Designing a nanobody against the bacterial UPF0235 protein GX774_09790

The site on this target posed a problem of mixed chemistry. Its strands and loops placed small hydrophobic side chains and exposed backbone among arginines, lysines and glutamates, so a binder had to cover nonpolar surface while accommodating charges of both signs. All structures and outcomes here came from a structural model, so the effects are likely but unverified predictions.

Target sequence: MKRNVHKPADGAATALLRVRVQPRASRSEITGWREGVLQVRLTAPPVEGAANAACTELLADTLKVAKSAITLVAGAKAREKSFRITGLTQAEAERRLNLILG

Starting nanobody: QVQLQESGGGLVQPGGSLRLSCAASGSTSGITLMGWYRQPPGKQREWVATIIKDGLTFYADSVKGRFAISRDNAKNTVYLQMNDLKPEDTAVYYCNAYANDEYSWGQGTQVTVSS

Folding the sequences together gives this model.
Amino acid sequence: MKRNVHKPADGAATALLRVRVQPRASRSEITGWREGVLQVRLTAPPVEGAANAACTELLADTLKVAKSAITLVAGAKAREKSFRITGLTQAEAERRLNLILG
Amino acid sequence: QVQLQESGGGLVQPGGSLRLSCAASGSTSGITLMGWYRQPPGKQREWVATIIKDGLTFYADSVKGRFAISRDNAKNTVYLQMNDLKPEDTAVYYCNAYANDEYSWGQGTQVTVSS
């Protein structure tokens, strides 16, 4: 049993984040939870690749994981996106986000 | 376009079990994600569980260990097995799916846990 962090079967720890994106914001930030969906503002324009890459980068920085640990699994062309995060449990991912939200 | 139909809701006593079904029809070959949300009376909709294309499953902390999401690909149907039900599980349960660059939602099925 392993990994990552303190346990094996690593890569087994995964989380799913649903995110709603507001592009063209004055700054990039995570603003809270609504209806089980993390609300996120991005400076990036509302073009698919730019918003997706900016969201990945903000999540990686906030969660303290590599960008390669974050995979977009749904919502590439939608404002509501779902990301898989490898290396964190659901509880730990949410805990890190909630520390940022205060 | 994908259409979703939930079924299996009902009235059950605390500690009981129910299995919800969500049958997908239409352009189902592009489904990459299906999941369950619920809306308790007077509260916002909240996430319950998700299954993604490669079969990984994810759960809200409030249901982990009691609920299990599964999928039958031949029937394009996702299930939510709900065990050890509690009054706070009372809600309308909605299925959703991401396919063909958009999300689709069912109309919901009522689950009531009451003695």
């Amino acid at each position: 049993m392993k990994r990552n962090v303190h346990k094996p079967a690593d890569g087994a720890a995964t989380a799913l984040l649903r995110v709603r994106v507001q592009p063209r914001a004055s700054r990039s930030e995570i603003t809270g939870w609504r209806e089980g969906v993390l609300q996120v503002r991005l400076t990036a324009p509302p073009v698919e690749g730019a918003a997706n890459a900016a969201c990945t980068e903000l999540l990686a920085d906030t969660l303290k994981v590599a960008k390669s640990a974050i995979t977009l699994v749904a919502g590439a062309k939608a404002r509501e996106k779902s990301f898989r995060i490898t290396g964190l449990t659901q509880a730990e991912a949410e805990r890190r986000l909630n520390l940022i939200l205060g | 376009q994908v259409q979703l139909q939930e079924s299996g809701g009902g009235l059950v006593q605390p500690g009981g079990s129910l299995r919800l079904s969500c049958a997908a029809s239409g352009s189902t070959s592009g489904i990459t994600l299906m999941g369950w949300y619920r809306q308790p009376p007077g509260k916002q909709r909240e996430w319950v569980a998700t299954i993604i294309k490669d079969g990984l499953t994810f759960y809200a902390d409030s249901v982990k260990g009691r609920f299990a999401i599964s999928r039958d690909n031949a029937k394009n149907t996702v299930y939510l097995q709900m065990n050890d039900l509690k009054p706070e599980d009372t809600a309308v349960y909605y299925c959703n799916a991401y396919a063909n660059d958009e999300y689709s939602w069912g109309q919901g099925t009522q689950v009531t846990v009451s003695s």

Numbering runs sequentially along each chain and follows no antibody scheme. The starting nanobody engaged the target with its three CDR loops and part of its framework. Each mutant was made from the best design so far, the incumbent, and compared with it.

1. L56K replaced a CDR2 leucine that lay against the target's R84. The mutant was predicted to weaken binding greatly, and the starting design stayed. No reliable complex emerged, but a positive lysine beside a positive arginine would plausibly be repelled.

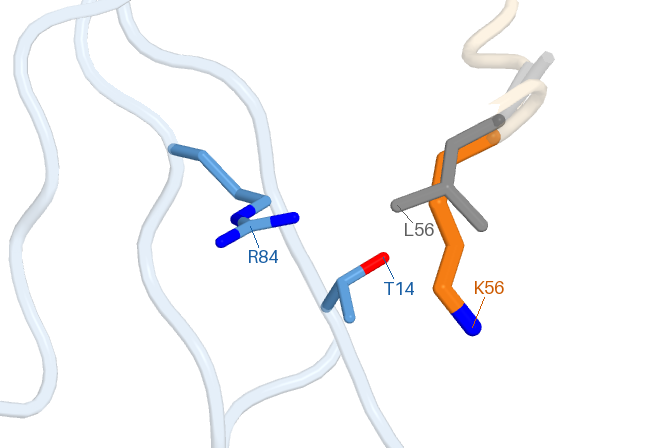
L56K near the target's T14 and R84, with the old side chain in gray, the new one in orange and target residues in blue. Only one of the repeated predictions is pictured each time, with dashes for its possible hydrogen bonds; only those that persist from model to model count as bonds in the text.

2. D101F changed a CDR3 aspartate that rested on the target's K77 and formed a salt bridge with it. A large loss of binding was predicted, with no dependable pose. Phenylalanine cannot pair with a charge, and its ring may also have been too bulky for this polar spot.

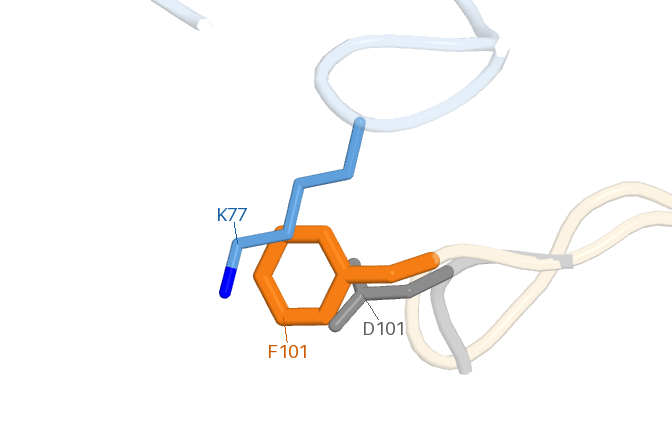
D101F beside the target's K77.

3. T50A shortened a CDR2 threonine that packed against the target's L16. This mutation was predicted to strengthen binding, and the mutant became the incumbent. Alanine only grazed L16, so added contact was not the explanation. Removing a hydroxyl from a greasy patch, or easing crowding there, may have helped.

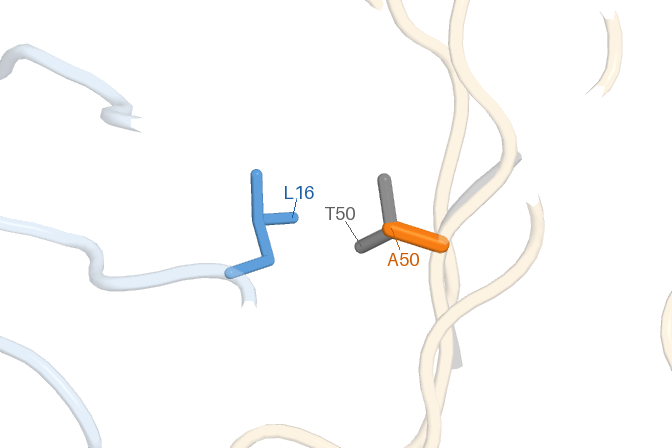
T50A next to the target's L16.

4. D54P/D101E altered two aspartates: D54 in CDR2, now only brushing the target's R84, and D101, still paired with the target's K77. The pair was predicted to weaken binding severely and gave no credible pose. Proline could have distorted CDR2, or the longer glutamate could have misplaced its charge, but their effects could not be separated.

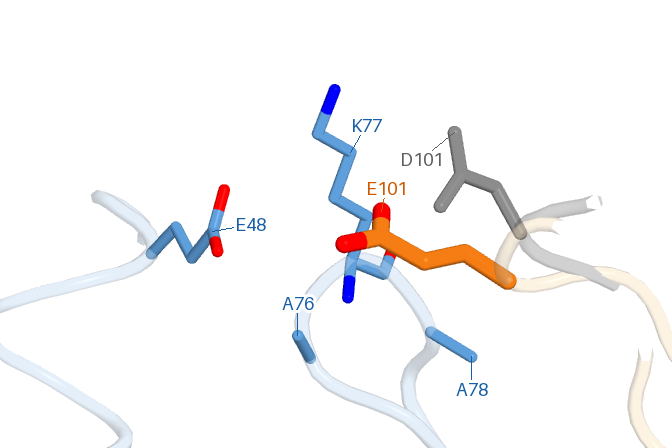
D101E, with the mutant laid onto the earlier design's pose, near the target's A76, K77 and A78.

5. Y98L exchanged a CDR3 tyrosine that covered the target's A74 and G75 and hydrogen-bonded to the backbone of G75 and A76. Predicted binding fell sharply, and the model found no convincing placement. Leucine has no hydrogen-bonding side chain, and its branched, nonpolar shape may have fitted poorly against exposed backbone.

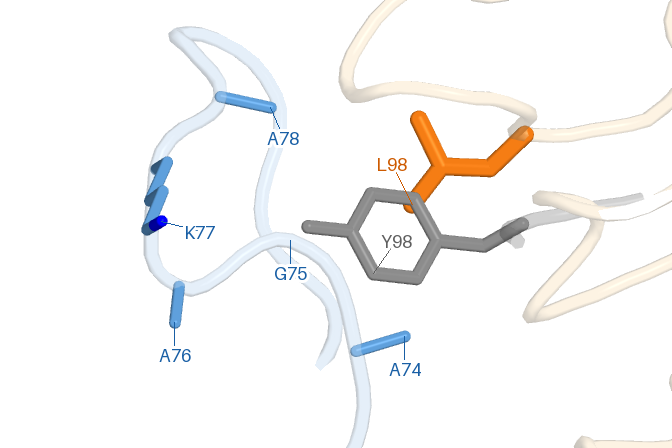
Y98L by the target's A74, G75 and A76.

6. F58Y added a hydroxyl to a CDR2 phenylalanine that spanned the target's T14, A15, L16 and R84. The addition was predicted to weaken binding, and T50A remained the incumbent. Tyrosine kept only A15 and L16, while the binder's L56 left R84 and its Y103 lost a hydrogen bond to the target's S82. The hydroxyl probably forced the ring out of a close fit.

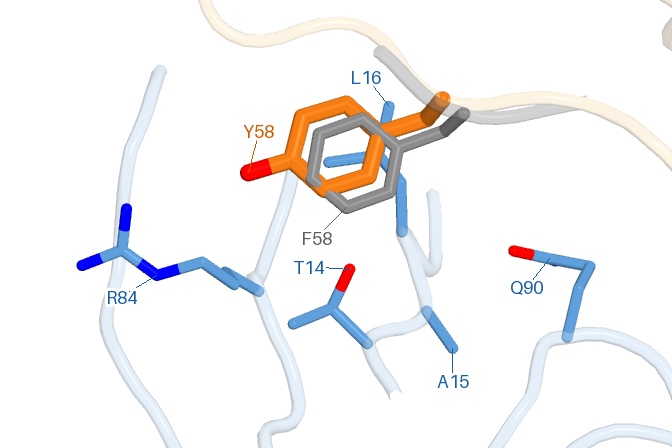
F58Y among the target's T14, A15, L16, R84 and Q90.

7. D54S removed the charge from the CDR2 aspartate that lightly touched the target's R84. Binding was predicted to be far weaker, and no trustworthy pose was obtained. So faint a contact hardly explained the loss. Attraction to R84 at a distance, or a role in shaping the loop, may have mattered.

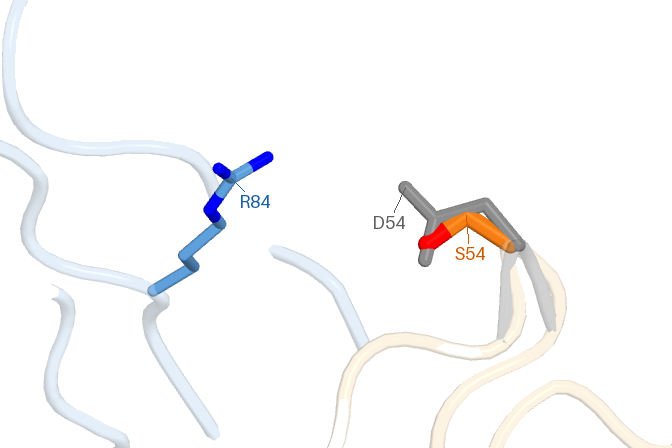
D54S, with the mutant laid onto the earlier design's pose, near the target's R84.

8. I52Y/D101W put large aromatics in place of the CDR2 isoleucine on the target's V73 and the CDR3 aspartate paired with the target's K77. Together they were predicted to weaken binding drastically, leaving the placement uncertain. The result of D101F made tryptophan a suspect, although tyrosine could also have crowded V73.

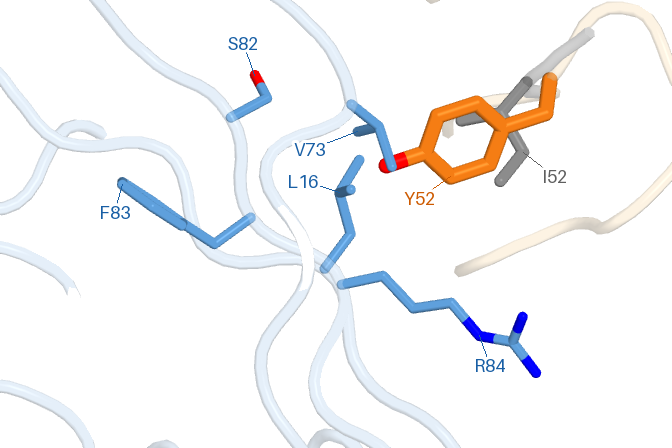
I52Y, with the mutant laid onto the earlier design's pose, near the target's L16, V73 and S82.

9. Y98S reduced the tyrosine lying along the target's A74, G75 and A76 to a small polar residue. It was predicted to strengthen binding greatly and joined T50A in a new incumbent. Serine itself scarcely reached A74 and G75. However, the binder's D101 now packed on G75 and hydrogen-bonded to its backbone, and the binder's N96 gained a hydrogen bond to the target's R18. Serine apparently made room for CDR3 to settle, which the larger, nonpolar leucine may not have allowed.

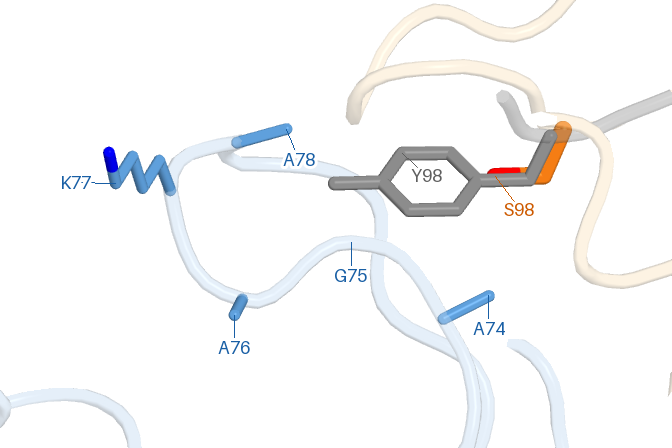
Y98S by the target's A74, G75 and A76.

10. L56I/F58L changed the CDR2 leucine on the target's R84 and the phenylalanine stretching from there across T14, A15 and L16. A steep drop in binding was predicted. Isoleucine hardly met R84, and the new leucine held only T14. In the framework, Y37 lost its hydrogen bond to the target's R18 and R45 lost its salt bridge to the target's E35. New contacts from the binder's D61 and W105 did not compensate. Thinner packing in CDR2 may have let the whole nanobody shift.

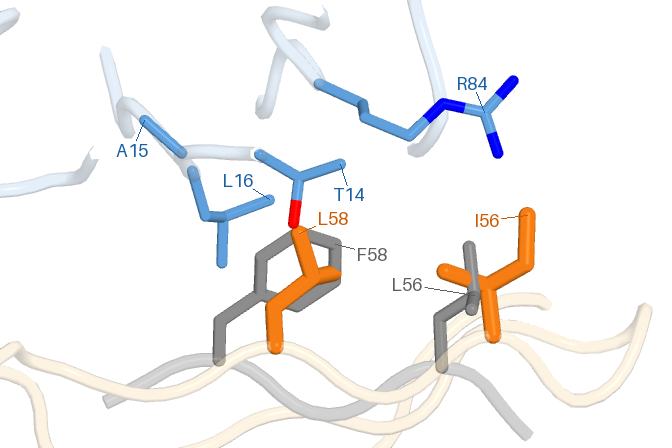
L56I/F58L near the target's T14, A15, L16 and R84.

11. F58I/D101V replaced the same phenylalanine along with the aspartate that now lay on the target's G75, A76 and K77, hydrogen-bonding to that loop's backbone. This mutant was predicted to weaken binding substantially. Isoleucine reached only L16, and valine held only A76, through packing and a backbone-to-backbone hydrogen bond. The binder's Y103 also lost its hold on the target's R18 and S82. Either mutation could have been responsible.

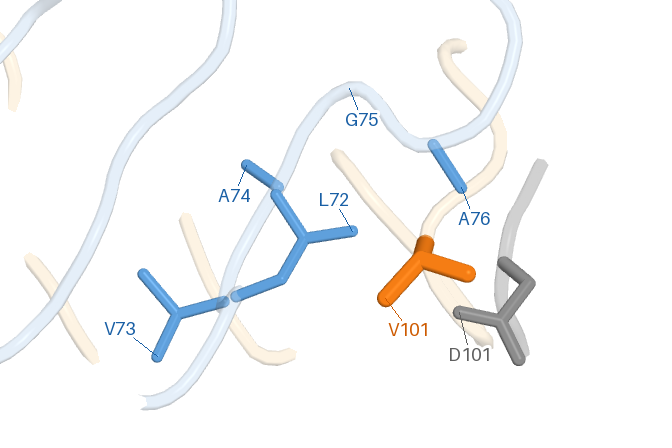
D101V, with the old binder laid onto the new pose, near the target's A74, G75 and A76.

12. Y59H swapped a CDR2 tyrosine that just skimmed the target's Q90. Predicted binding was essentially unchanged, so the incumbent stood. Histidine was equally peripheral, which probably explained the tolerance. A new backbone hydrogen bond from the binder's R45 to the target's E35 brought no evident benefit.

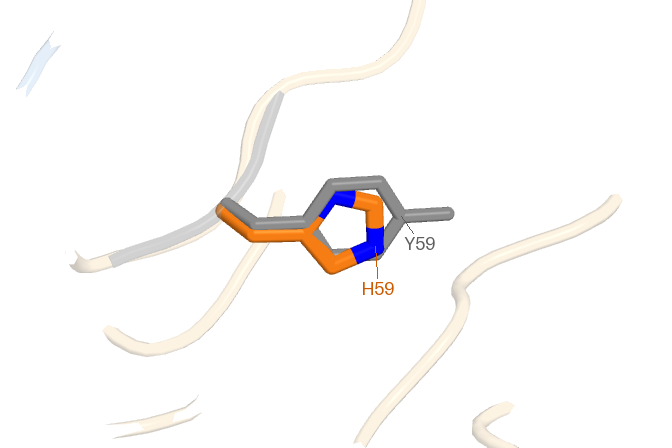
Y59H, with no target residue close enough to be drawn.

13. I52V/S98L trimmed the isoleucine on the target's V73 and enlarged the serine that grazed the target's A74 and G75. The combination was predicted to weaken binding heavily, and no reliable pose appeared. Leucine at 98 had already fared badly alone, making it the likelier cause and leaving the effect of valine unknown.

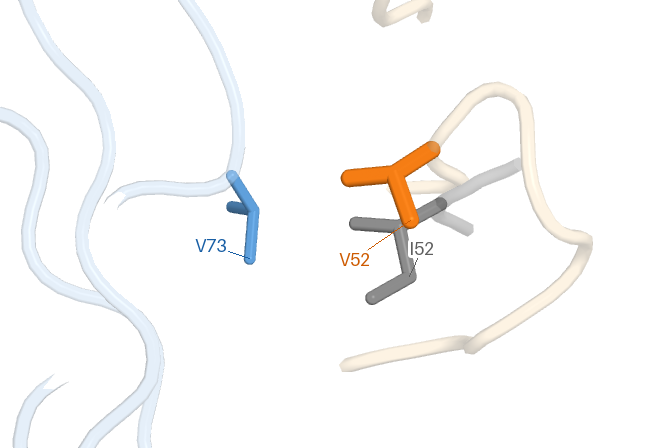
I52V beside the target's V73.

14. T32E/L56A lengthened a CDR1 threonine that barely reached the target's V73 and A74, and shortened the leucine on the target's R84. The two were predicted to strengthen binding, and both entered the incumbent. Glutamate packed on A74 and hydrogen-bonded to the backbone of G75, while the binder's D101 gave up its bond to G75 and its packing on G75 and A76. Alanine kept little contact with R84. Glutamate's reach may have helped, or alanine may have relieved crowding without adding charge as lysine had, but neither was tested alone.

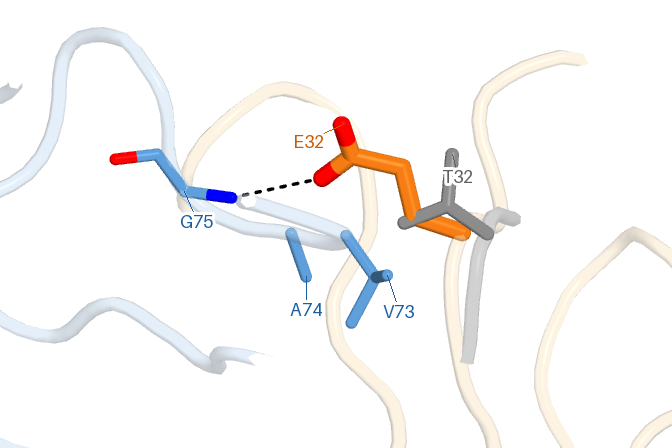
T32E next to the target's V73, A74 and G75.

15. L33I moved the branch point of a CDR1 leucine that touched the target's L16 and A74. It was predicted to leave binding about the same and was not kept. The new isoleucine covered V73 and A74, while the binder's I52 moved from V73 to L16, so the two seemingly traded partners. The binder's E32 lost its hydrogen bond to the target's G75, and D101 regained packing there.

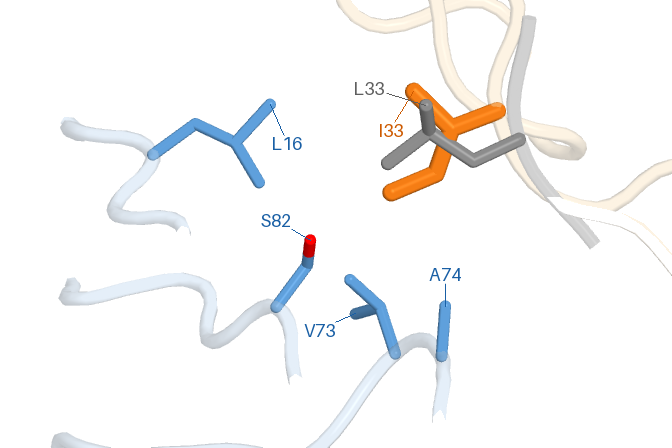
L33I among the target's L16, V73, A74 and S82.

16. D54E/Y103R changed the aspartate that was again salt-bridged to the target's R84, and a CDR3 tyrosine that packed on the target's R18 and E80 and hydrogen-bonded to S82. The prediction was for much weaker binding. Glutamate found no steady partner. Arginine kept the packing and paired with E80, but lost the bond to S82 and brought positive charge close to R18. That repulsion and the broken R84 bridge probably outweighed the new pairing.

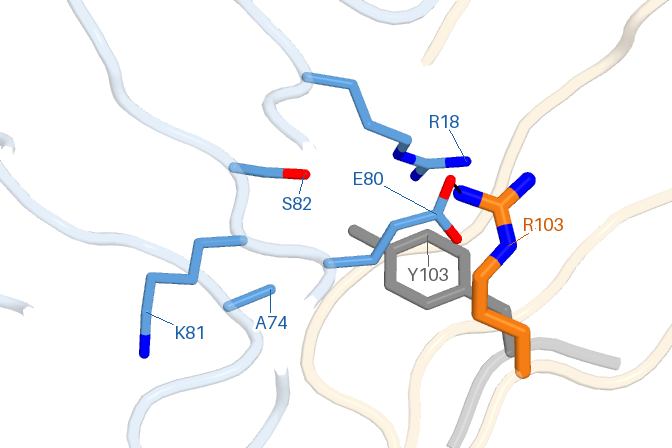
Y103R among the target's R18, E80 and S82.

17. D54E/F58W lengthened the aspartate paired with the target's R84 and enlarged the phenylalanine on T14, A15, L16 and R84. These mutations were predicted to weaken binding, and the incumbent was retained. Glutamate again made no lasting contact. Tryptophan hydrogen-bonded to T14 and covered the other residues, but the binder's L33, D101 and Y103 lost contacts with the target's A74, K77 and R18, respectively. The lost salt bridge, the larger ring or both may have been responsible.

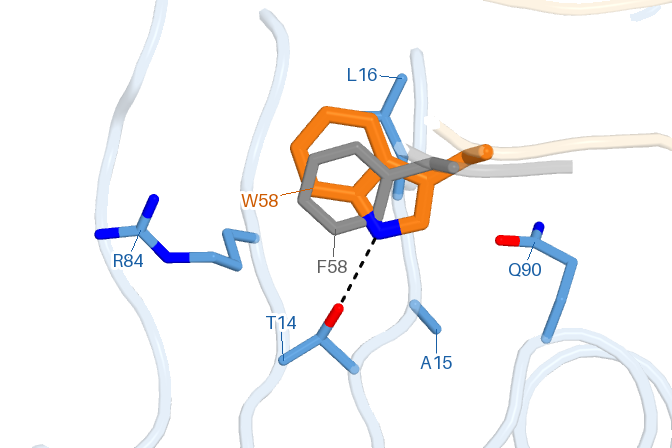
F58W among the target's T14, A15, L16, R84 and Q90.

The best design overall was T32E/T50A/L56A/Y98S. It had a confidently modelled interface and was predicted to bind far more strongly than the starting nanobody.

Final nanobody: QVQLQESGGGLVQPGGSLRLSCAASGSTSGIELMGWYRQPPGKQREWVAAIIKDGATFYADSVKGRFAISRDNAKNTVYLQMNDLKPEDTAVYYCNASANDEYSWGQGTQVTVSS

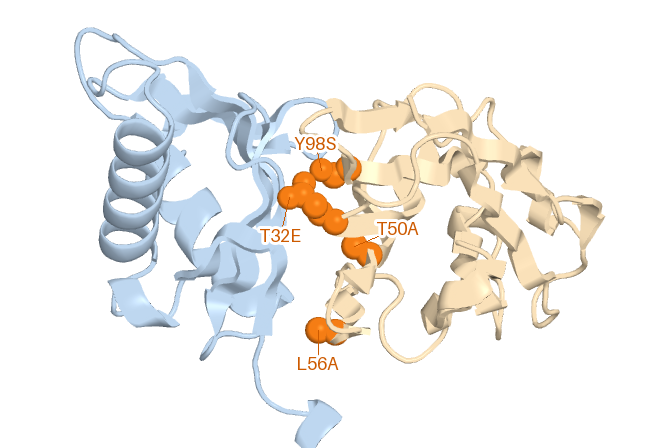
The whole final complex, with the target in pale blue, the binder in pale orange and side chains that differ from the start as orange spheres.

The predictions favored a binder with a hydrophobic center and acidic residues around it. Phenylalanine at 58 covered the target's T14, A15, L16 and R84, while aliphatic residues at 33 and 52 covered L16, V73 and A74. Aspartate was preferred at 54, facing R84, and at 101, facing K77 and the adjacent backbone, although several replacements were tested only in pairs. The binder's Y37, N96 and Y103 supplied hydrogen bonds to the target's R18 and S82, and its framework Q44 and R45 held E35.

Small side chains were favored at binder positions 50 and, above all, 98, with glutamate at 32 and alanine at 56 supported only as a pair. Position 59 tolerated histidine, and 33 tolerated isoleucine. The predictions argued against positive charge near the target's R84 and probably R18, leucine at 98, hydrophobic residues at 101, and even conservative changes to the binder's F58 or D54.